# Reading a helical binder on an acidic, grooved target

The target is a protein annotated as a putative RNA-binding enzyme component, and the binder is an 81-residue minibinder.

Target sequence: MSDSFFFNLSEEHLAFSDVVMRMKDFIQKDPRSVYVLSIGTDSQVNQNVTRFMTAIHLHRIGKGAWGCLTQQVLNRPVQSLREKISLETAFSQKVCADILEGPLTELMDLLLPFAEEGADLRFEVHLDIGKKGSTKELIQEMTGMITAMGIEAKIKPDSYAAFCYANRYTK

Starting binder sequence: NEEEDKKPATEEQLQELDDLILQTLALDPDFEGEIIKHGKEFVKKGGTKAAYRTFRLILKKLLAKAIVAAEKKMQADENNQ

Predicted starting complex, target first:
Amino acid sequence: MSDSFFFNLSEEHLAFSDVVMRMKDFIQKDPRSVYVLSIGTDSQVNQNVTRFMTAIHLHRIGKGAWGCLTQQVLNRPVQSLREKISLETAFSQKVCADILEGPLTELMDLLLPFAEEGADLRFEVHLDIGKKGSTKELIQEMTGMITAMGIEAKIKPDSYAAFCYANRYTK
Amino acid sequence: NEEEDKKPATEEQLQELDDLILQTLALDPDFEGEIIKHGKEFVKKGGTKAAYRTFRLILKKLLAKAIVAAEKKMQADENNQ
Repeated sequence: MSDSFFFNLSEEHLAFSDVVMRMKDFIQKDPRSVYVLSIGTDSQVNQNVTRFMTAIHLHRIGKGAWGCLTQQVLNRPVQSLREKISLETAFSQKVCADILEGPLTELMDLLLPFAEEGADLRFEVHLDIGKKGSTKELIQEMTGMITAMGIEAKIKPDSYAAFCYANRYTK
Repeated sequence: NEEEDKKPATEEQLQELDDLILQTLALDPDFEGEIIKHGKEFVKKGGTKAAYRTFRLILKKLLAKAIVAAEKKMQADENNQ
């Protein structure tokens, strides 16, 4: 899959397979909970580079979270808001595709024996797009790219967890 | 609450199941057999709120598989162009 490495405050140089194992470990500690897995990308532009940070965030409702990030660097500033949002969406789509290929069902399998007790998993993509800050056409285009994959897309103000996590590392 | 769990699934919960079924079949109709099998189990368990949660998670899993299957089919069709 990708040669990119993931990291968080505790660990560096996580391959994607390590990320999947950490998510499984997190769920296995409390498989009777409701989980929200969210993917989001945020970016910071300066004079010479654009830094994209993609977050994988696994929230155990009411009981904390686990997360990690991967970085992509464009060696120039993005030329427009449209380019910025399109690249953010594309980086999120790549991670979503990797999770869909097998890991998502593996995580659901851990919860399935406890589903009658309330265990559940939601899978979301959070886009850094605000209704007041973007045109209706751009919002429809970007959410359409995600929903064409069969995944729920959230925009501001509903896109908070992955966006907030990624944002802390782009500044 | 164990007593609430034995009550029938609400109309809203049943609509959610229908929506997941329709989304899954729209992506890959080959999942119909599995959906019918688990739907029969849901009914056999009394169509309760507890049974609804199991069926819902099963349907989410089938939907994830249907997404992957649909994407692979589109890639195969594109390669045949």

The structures here are computer models, and each binding outcome reflects how favorably a prediction model rates that variant's interface; nothing is measured.

The starting design lies on the target mainly through its long helix 4. Leu57, Ile58 and Ile67 form a greasy strip against the target's Leu100, Met108, Leu111 and Leu112. Around them, basic side chains meet target acids: Lys45 with Glu116, Arg56 and Lys60 with Asp120, Lys61 with Asp109, and Lys72 with Glu101. Arg53 hydrogen-bonds to the target's backbone at Ala115 and Glu116. This design is the first reference.

## Helix 4 along the target's acidic face

Leu63 has no steady contact with the target, while Lys72, further along helix 4, forms a salt bridge with the target's Glu101. What happens when a candidate combines Leu63Lys and Lys72Arg?

Prediction: the pair is predicted to strongly destabilize the complex, so the reference stays. The model gives no reliable placement for either new side chain. Arginine keeps the positive charge, so lost charge is not the explanation, and the contacts offer no other.

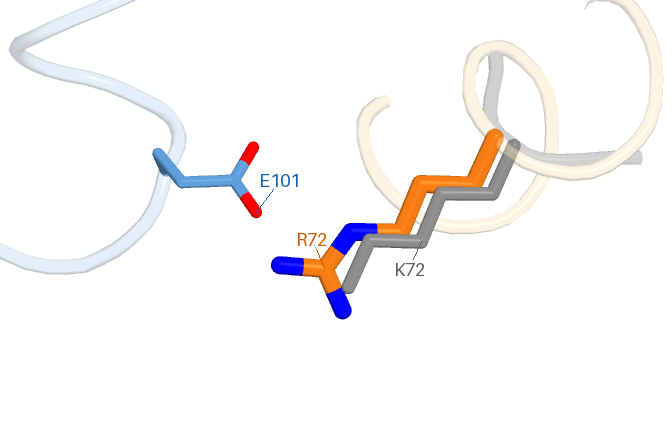
Close-up of Lys72Arg laid onto the earlier design's pose, with the old side chain gray, the new one orange and the target's Glu101 blue. In every panel, a dashed line is a polar contact in that particular model; the discussion ignores those that don't recur across predictions.

Lys61 rests on the target's Thr105 and pairs with its Asp109; Val68 sits against the target's Leu100 and Glu101. How does a candidate with Lys61His and Val68Leu fare?

Prediction: it is predicted to destabilize the complex strongly, and the reference is kept. No new contacts can be read with confidence. One likely factor is that histidine, often uncharged, is a weaker partner for Asp109 than lysine.

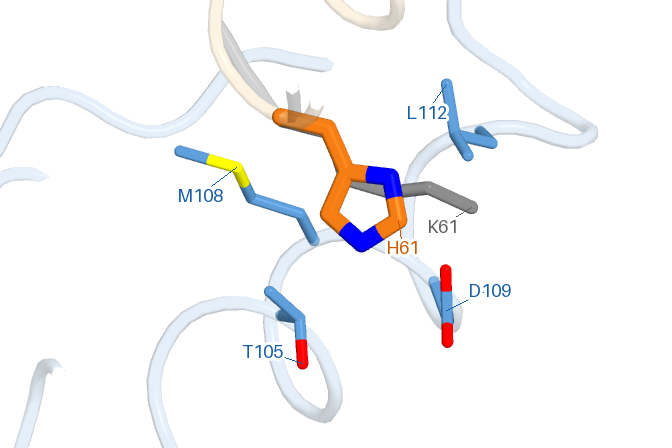
Close-up of Lys61His near the target's Thr105, Met108, Asp109 and Leu112.

Val68Leu returns, this time with Ala50Tyr at the start of helix 4, where the small alanine lies against the target's Glu116. Does the complex gain or lose?

Prediction: it loses; the candidate is predicted to destabilize the complex, though less severely than the previous two, and is not carried forward. Tyr50 still meets Glu116 and Leu68 still meets Leu100 and Glu101, but neighboring Arg53 gives up its hydrogen bond to the target's backbone at Ala115. The bulk of tyrosine may disturb that neighbor.

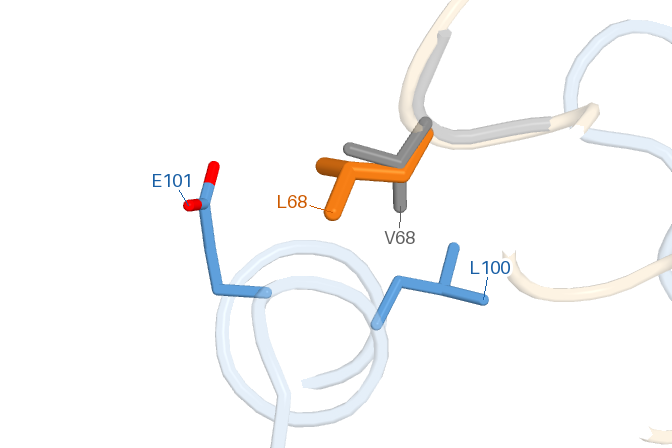
Close-up of Val68Leu beside the target's Leu100 and Glu101.

Leu57 fills in against the target's Met108, Leu111 and Leu112, and Ile67 touches Leu100 and Gly150. If Leu57Phe enlarges one side chain while Ile67Val trims the other, what follows?

Prediction: the candidate is predicted to be strongly destabilizing, and the reference stands. Phe57 actually reaches more of the target, adding Ala115 and Asp120, but Val67 now meets only Met149. The shorter valine probably costs the contacts with Leu100 and Gly150; whether that accounts for the whole loss is unclear.

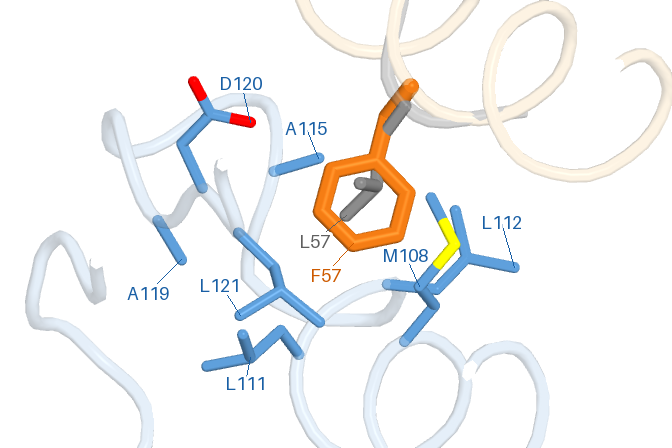
Close-up of Leu57Phe among the target's Met108, Leu111, Leu112, Ala115, Ala119, Asp120 and Leu121.

Arg53 hydrogen-bonds to the target's backbone at Ala115 and Glu116, and Arg56, one turn further along, pairs with Asp120. What does a candidate carrying Arg53Glu and Arg56His do?

Prediction: a strong destabilization of the complex is predicted, leaving the reference in place. Neither new side chain is placed reliably. Glutamate brings negative charge toward a region already holding the target's Glu116 and Glu117, so repulsion is a plausible contributor.

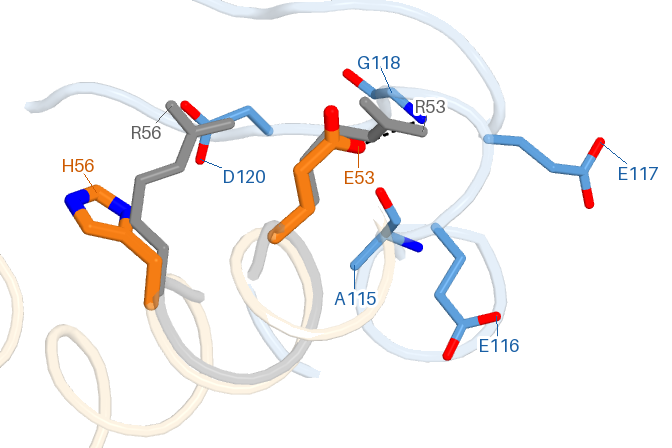
Close-up of Arg53Glu and Arg56His near the target's Ala115, Glu116, Glu117, Gly118 and Asp120.

Now both Arg56, the partner of Asp120, and Leu57, the neighbor of Met108, Leu111 and Leu112, are cut back to alanine. Can the complex tolerate Arg56Ala with Leu57Ala?

Prediction: no; the candidate is predicted to destabilize the complex strongly, and the reference does not move. The model finds no dependable position for either alanine. The likely reason is that alanine offers neither the charge nor the greasy bulk that stood there, though the two losses cannot be separated.

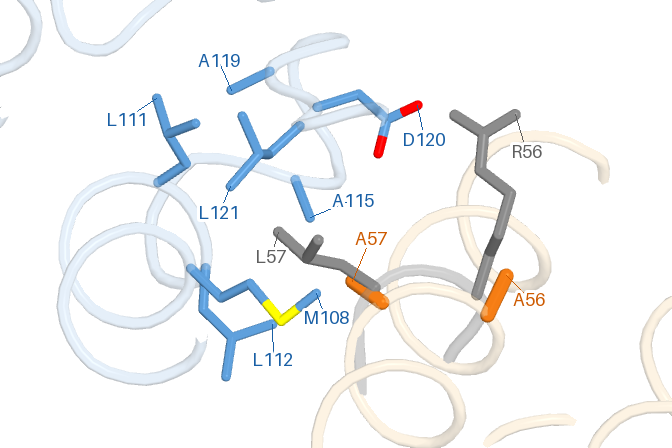
Close-up of Leu57Ala and Arg56Ala near the target's Met108, Leu111, Leu112, Ala115, Ala119, Asp120 and Leu121.

Ala50 lies against the target's Glu116, and Lys61 touches Thr105 and pairs with Asp109. Would Ala50Thr and Lys61Arg, a modest enlargement and a swap of one basic residue for another, help or hurt?

Prediction: they are predicted to destabilize the complex, and the reference remains. Thr50 keeps its contact and Arg61 keeps both of its own, even resting more fully on Asp109. Arg53, however, again loses its hydrogen bond to Ala115's backbone. As with tyrosine, extra size at position 50 may be responsible.

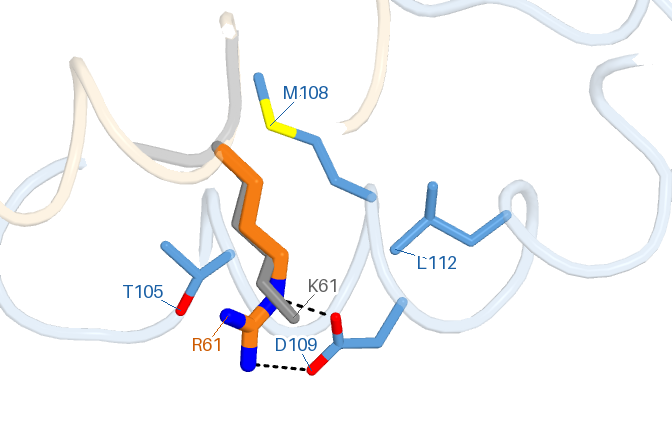
Close-up of Lys61Arg near the target's Thr105, Met108, Asp109 and Leu112.

## Helices 1 to 3 and the turn into helix 4

Glu2, in helix 1, and Phe55, in helix 4, both lack a steady contact with the target. Does it matter if they become Glu2Pro and Phe55Tyr?

Prediction: it does; the candidate is predicted to stabilize the complex and becomes the new reference. Pro2 and Tyr55 still make no steady contact with the target, so direct contacts do not explain the gain, and neither change can be credited alone.

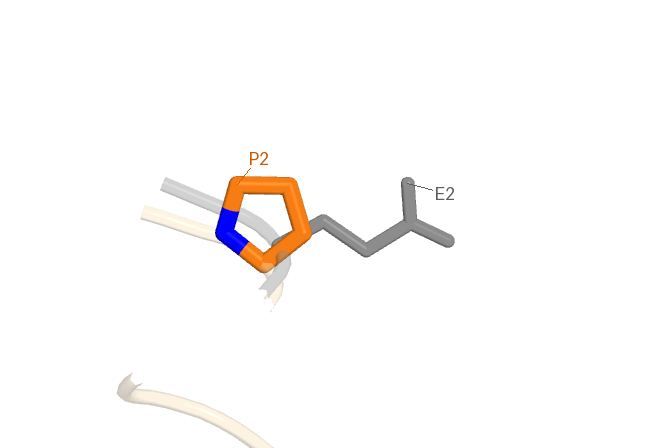
Close-up of Glu2Pro, with no target residue close enough to be drawn.

Lys45, in helix 3, pairs with the target's Glu116, and Ala50 lies against that same residue. What is the effect of putting arginine at both places, Lys45Arg and Ala50Arg?

Prediction: the effect is predicted to be strongly destabilizing, so the reference is unchanged. No trustworthy new contacts emerge. Added positive charge beside Glu116 might look helpful, but a long side chain in place of alanine may simply be too large there.

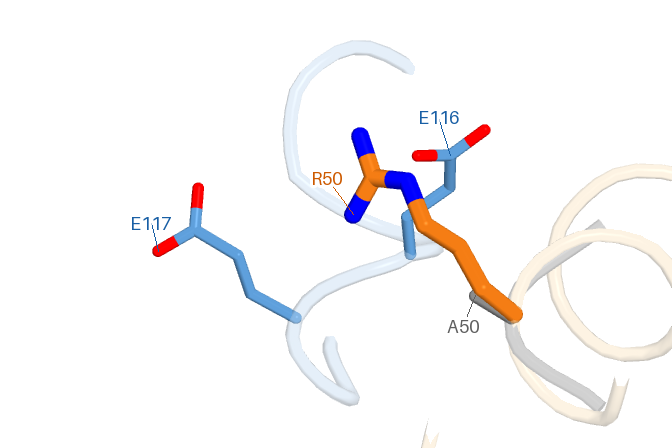
Close-up of Ala50Arg laid onto the earlier design's pose, near the target's Glu116 and Glu117.

Asp18 and Leu22 sit in helix 2 without steady contacts to the target. How much difference do Asp18Ile and Leu22Asn make?

Prediction: hardly any; the pair is predicted to leave the stability of the complex about the same, and the reference is retained. Neither new residue gains a steady target contact, which fits the flat result.

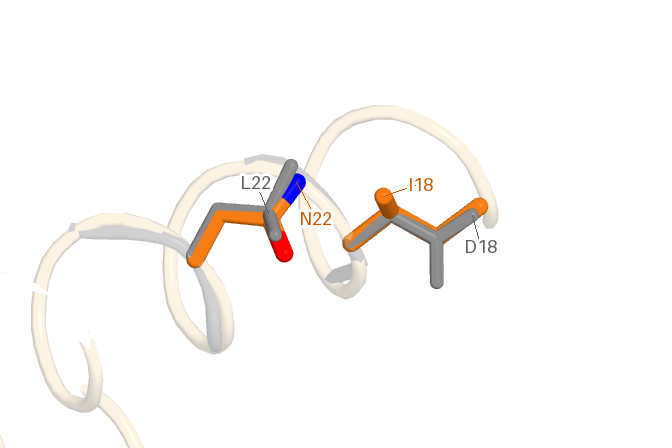
Close-up of Asp18Ile and Leu22Asn, with no target residue close enough to be drawn.

## The Gly150 loop and the surrounding scaffold

In the reference, Leu63 only grazes the target's Gly150, and Glu11, in helix 2, has no steady contact. What becomes of a candidate with Glu11Pro and Leu63Lys?

Prediction: it is predicted to stabilize the complex, and it takes over as the reference. Lys63 now rests on Gly150 and hydrogen-bonds to its backbone, while Pro11 still touches nothing steadily. Lysine's polar, flexible chain plausibly contributes through that bond, but the share owed to Glu11Pro is unknown.

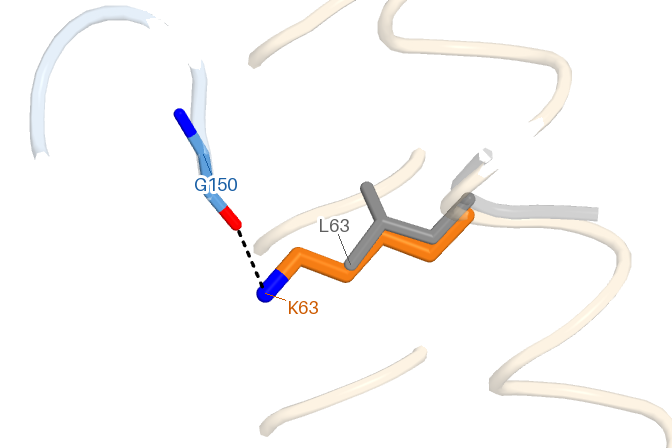
Close-up of Leu63Lys beside the target's Gly150.

Glu16 in helix 2 and Asp77 in the loop after helix 4 have no steady contact with the target. Are Glu16Ile and Asp77Gly therefore harmless?

Prediction: they are not; together they are predicted to destabilize the complex strongly, and the reference holds. The model no longer places either residue reliably. Since the original residues made no steady contacts, the interface does not explain the loss.

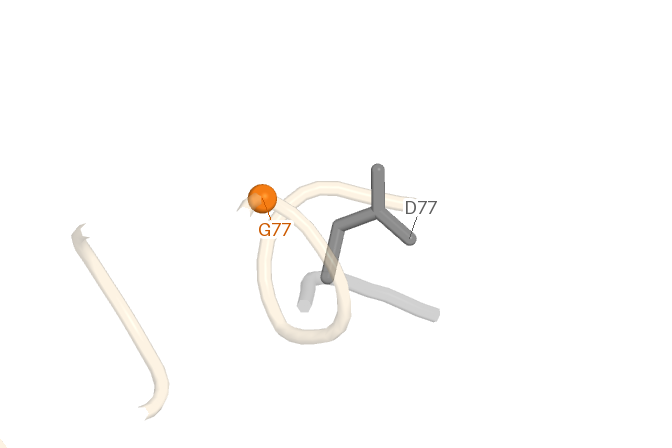
Close-up of Asp77Gly laid onto the earlier design's pose, with no target residue close enough to be drawn.

Glu34, in helix 3, and Gln75, near the end of helix 4, likewise have no steady contact. What does the pair Glu34Lys and Gln75Ala do?

Prediction: strong destabilization of the complex is predicted, and this candidate is set aside. The new side chains have no dependable placement, and the earlier contacts again leave the result unexplained.

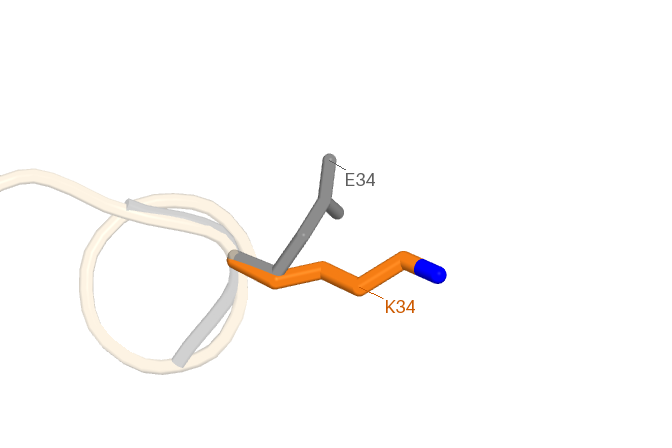
Close-up of Glu34Lys laid onto the earlier design's pose, with no target residue close enough to be drawn.

## The middle and far end of helix 4

Lys72 now makes only a marginal contact with the target's Glu101, and Met74 makes no steady one. How does Lys72Arg fare alongside Met74Ala?

Prediction: the candidate is predicted to destabilize the complex by a large margin, so the reference stays. Neither new residue is placed with confidence. Arginine preserves the charge, and the contacts do not show why the pair fails.

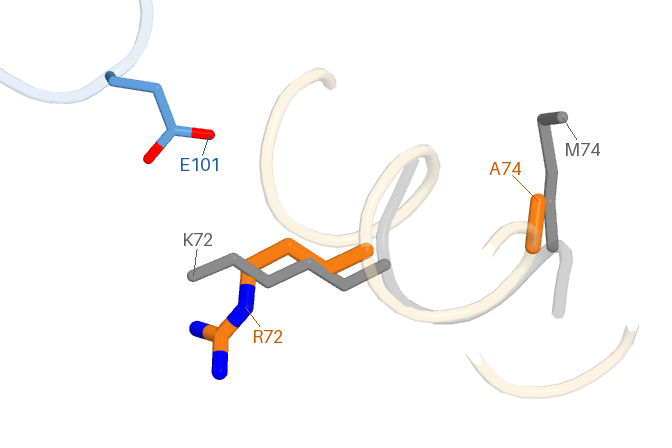
Close-up of Lys72Arg and Met74Ala laid onto the earlier design's pose, near the target's Glu101.

Arg56 pairs with the target's Asp120, and Lys72 grazes Glu101. Suppose the two basic types trade places, as Arg56Lys and Lys72Arg. Is charge alone enough?

Prediction: apparently not; the exchange is predicted to be strongly destabilizing, and the reference is kept. No reliable contacts can be described. Both positions stay positively charged, so something beyond charge must matter, perhaps side-chain size or shape.

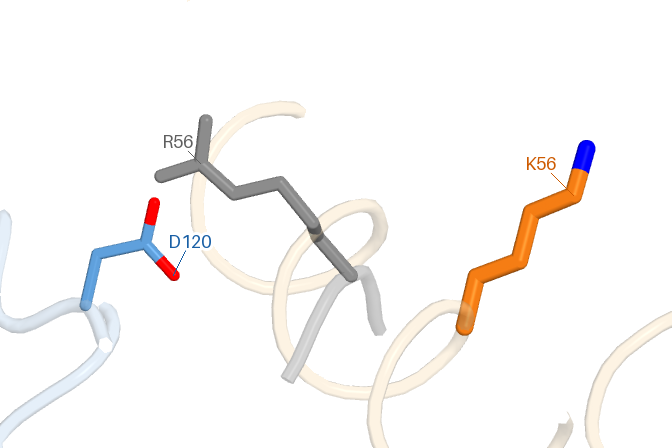
Close-up of Arg56Lys near the target's Asp120.

Leu57 now covers the target's Met108, Leu111, Leu112 and Ala115. Lys60 touches Met108, pairs with Asp120 and hydrogen-bonds to Leu121's backbone. What if they become Leu57Ala and Lys60Leu?

Prediction: the complex is predicted to be strongly destabilized, and the reference survives. The model offers no sound placement for the new pair. Leucine cannot pair with Asp120 and alanine has little greasy surface, so either loss could contribute.

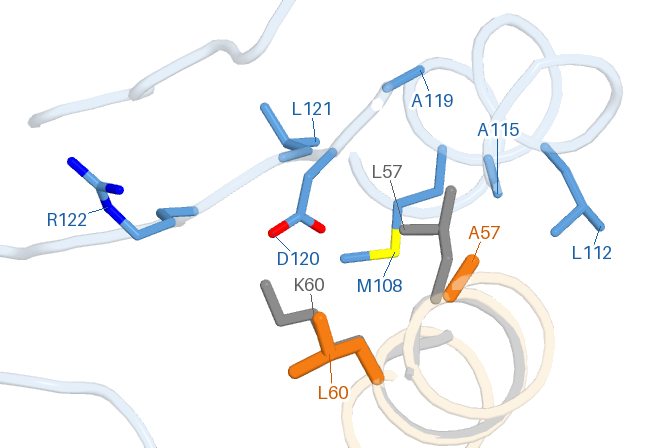
Close-up of Leu57Ala and Lys60Leu laid onto the earlier design's pose, near the target's Met108, Leu112, Ala115, Ala119, Asp120, Leu121 and Arg122.

Lys60 has the same three partners, and nearby Ala64 only skims the target's Leu104 and Thr105. Where does a candidate with Lys60Arg and Ala64Val land?

Prediction: it is predicted to neither stabilize nor destabilize the complex appreciably, so the reference is not replaced. Arg60 keeps the salt bridge with Asp120 but loses the other two contacts, while Val64 sits more firmly on Leu104 and Thr105. These gains and losses may roughly offset each other.

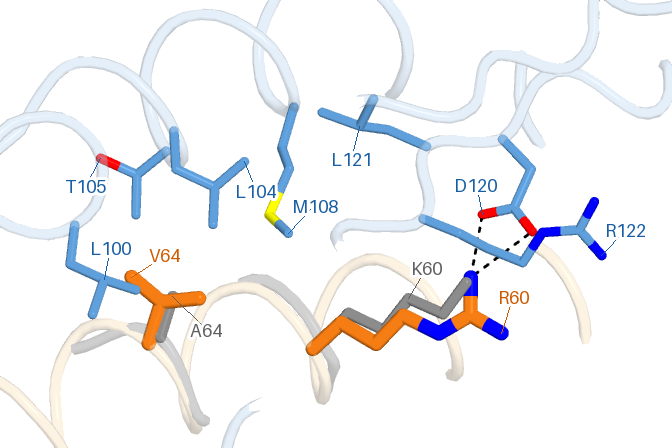
Close-up of Lys60Arg and Ala64Val near the target's Leu100, Leu104, Thr105, Met108, Asp120, Leu121 and Arg122.

## The design that results

The best design is the last reference, carrying Glu2Pro, Glu11Pro, Phe55Tyr and Leu63Lys. It is predicted to be strongly stabilized relative to the start.

Final binder sequence: NPEEDKKPATPEQLQELDDLILQTLALDPDFEGEIIKHGKEFVKKGGTKAAYRTYRLILKKLKAKAIVAAEKKMQADENNQ

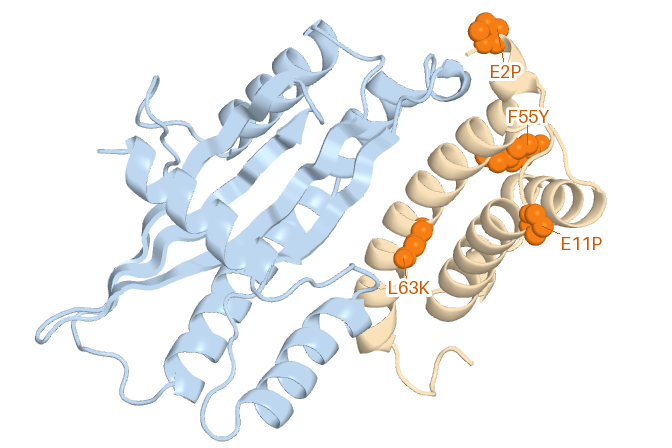
The whole final complex, with the target pale blue, the binder pale orange and the side chains that differ from the start shown as orange spheres.

## What this target wants from a binder

The predictions favor a helix with a greasy strip and a basic border. Leu57 and Ile58 cover the target's Met108 and Leu112 region, while Ile67 reaches Leu100 and the Gly150 loop. Leucine is the best residue tried at 57: both alanine and phenylalanine accompany large losses, though always beside another change. Ile58 is never varied.

Facing the target's acids, the predictions favor basic side chains: Arg56 and Lys60 near Asp120, and Lys61 near Asp109. Charge is not the whole story, because Arg56Lys and Lys61Arg both appear in losing pairs. Lys60 seems more forgiving of arginine, at least alongside Ala64Val. Arg53 suits the backbone near Glu116, and a negative residue there is best avoided.

Position 50 appears to want something small: tyrosine, threonine and arginine all appear in losing pairs. Lysine at 63 looks useful beside Gly150, although its gain arrives with Glu11Pro. Lys72 is best left alone, since arginine there fails in three different pairings, for reasons the contacts do not reveal.

Finally, residues away from the target are not automatically free to change. Some such pairs help, one is neutral and others cost a great deal, so they deserve the same caution as the interface itself.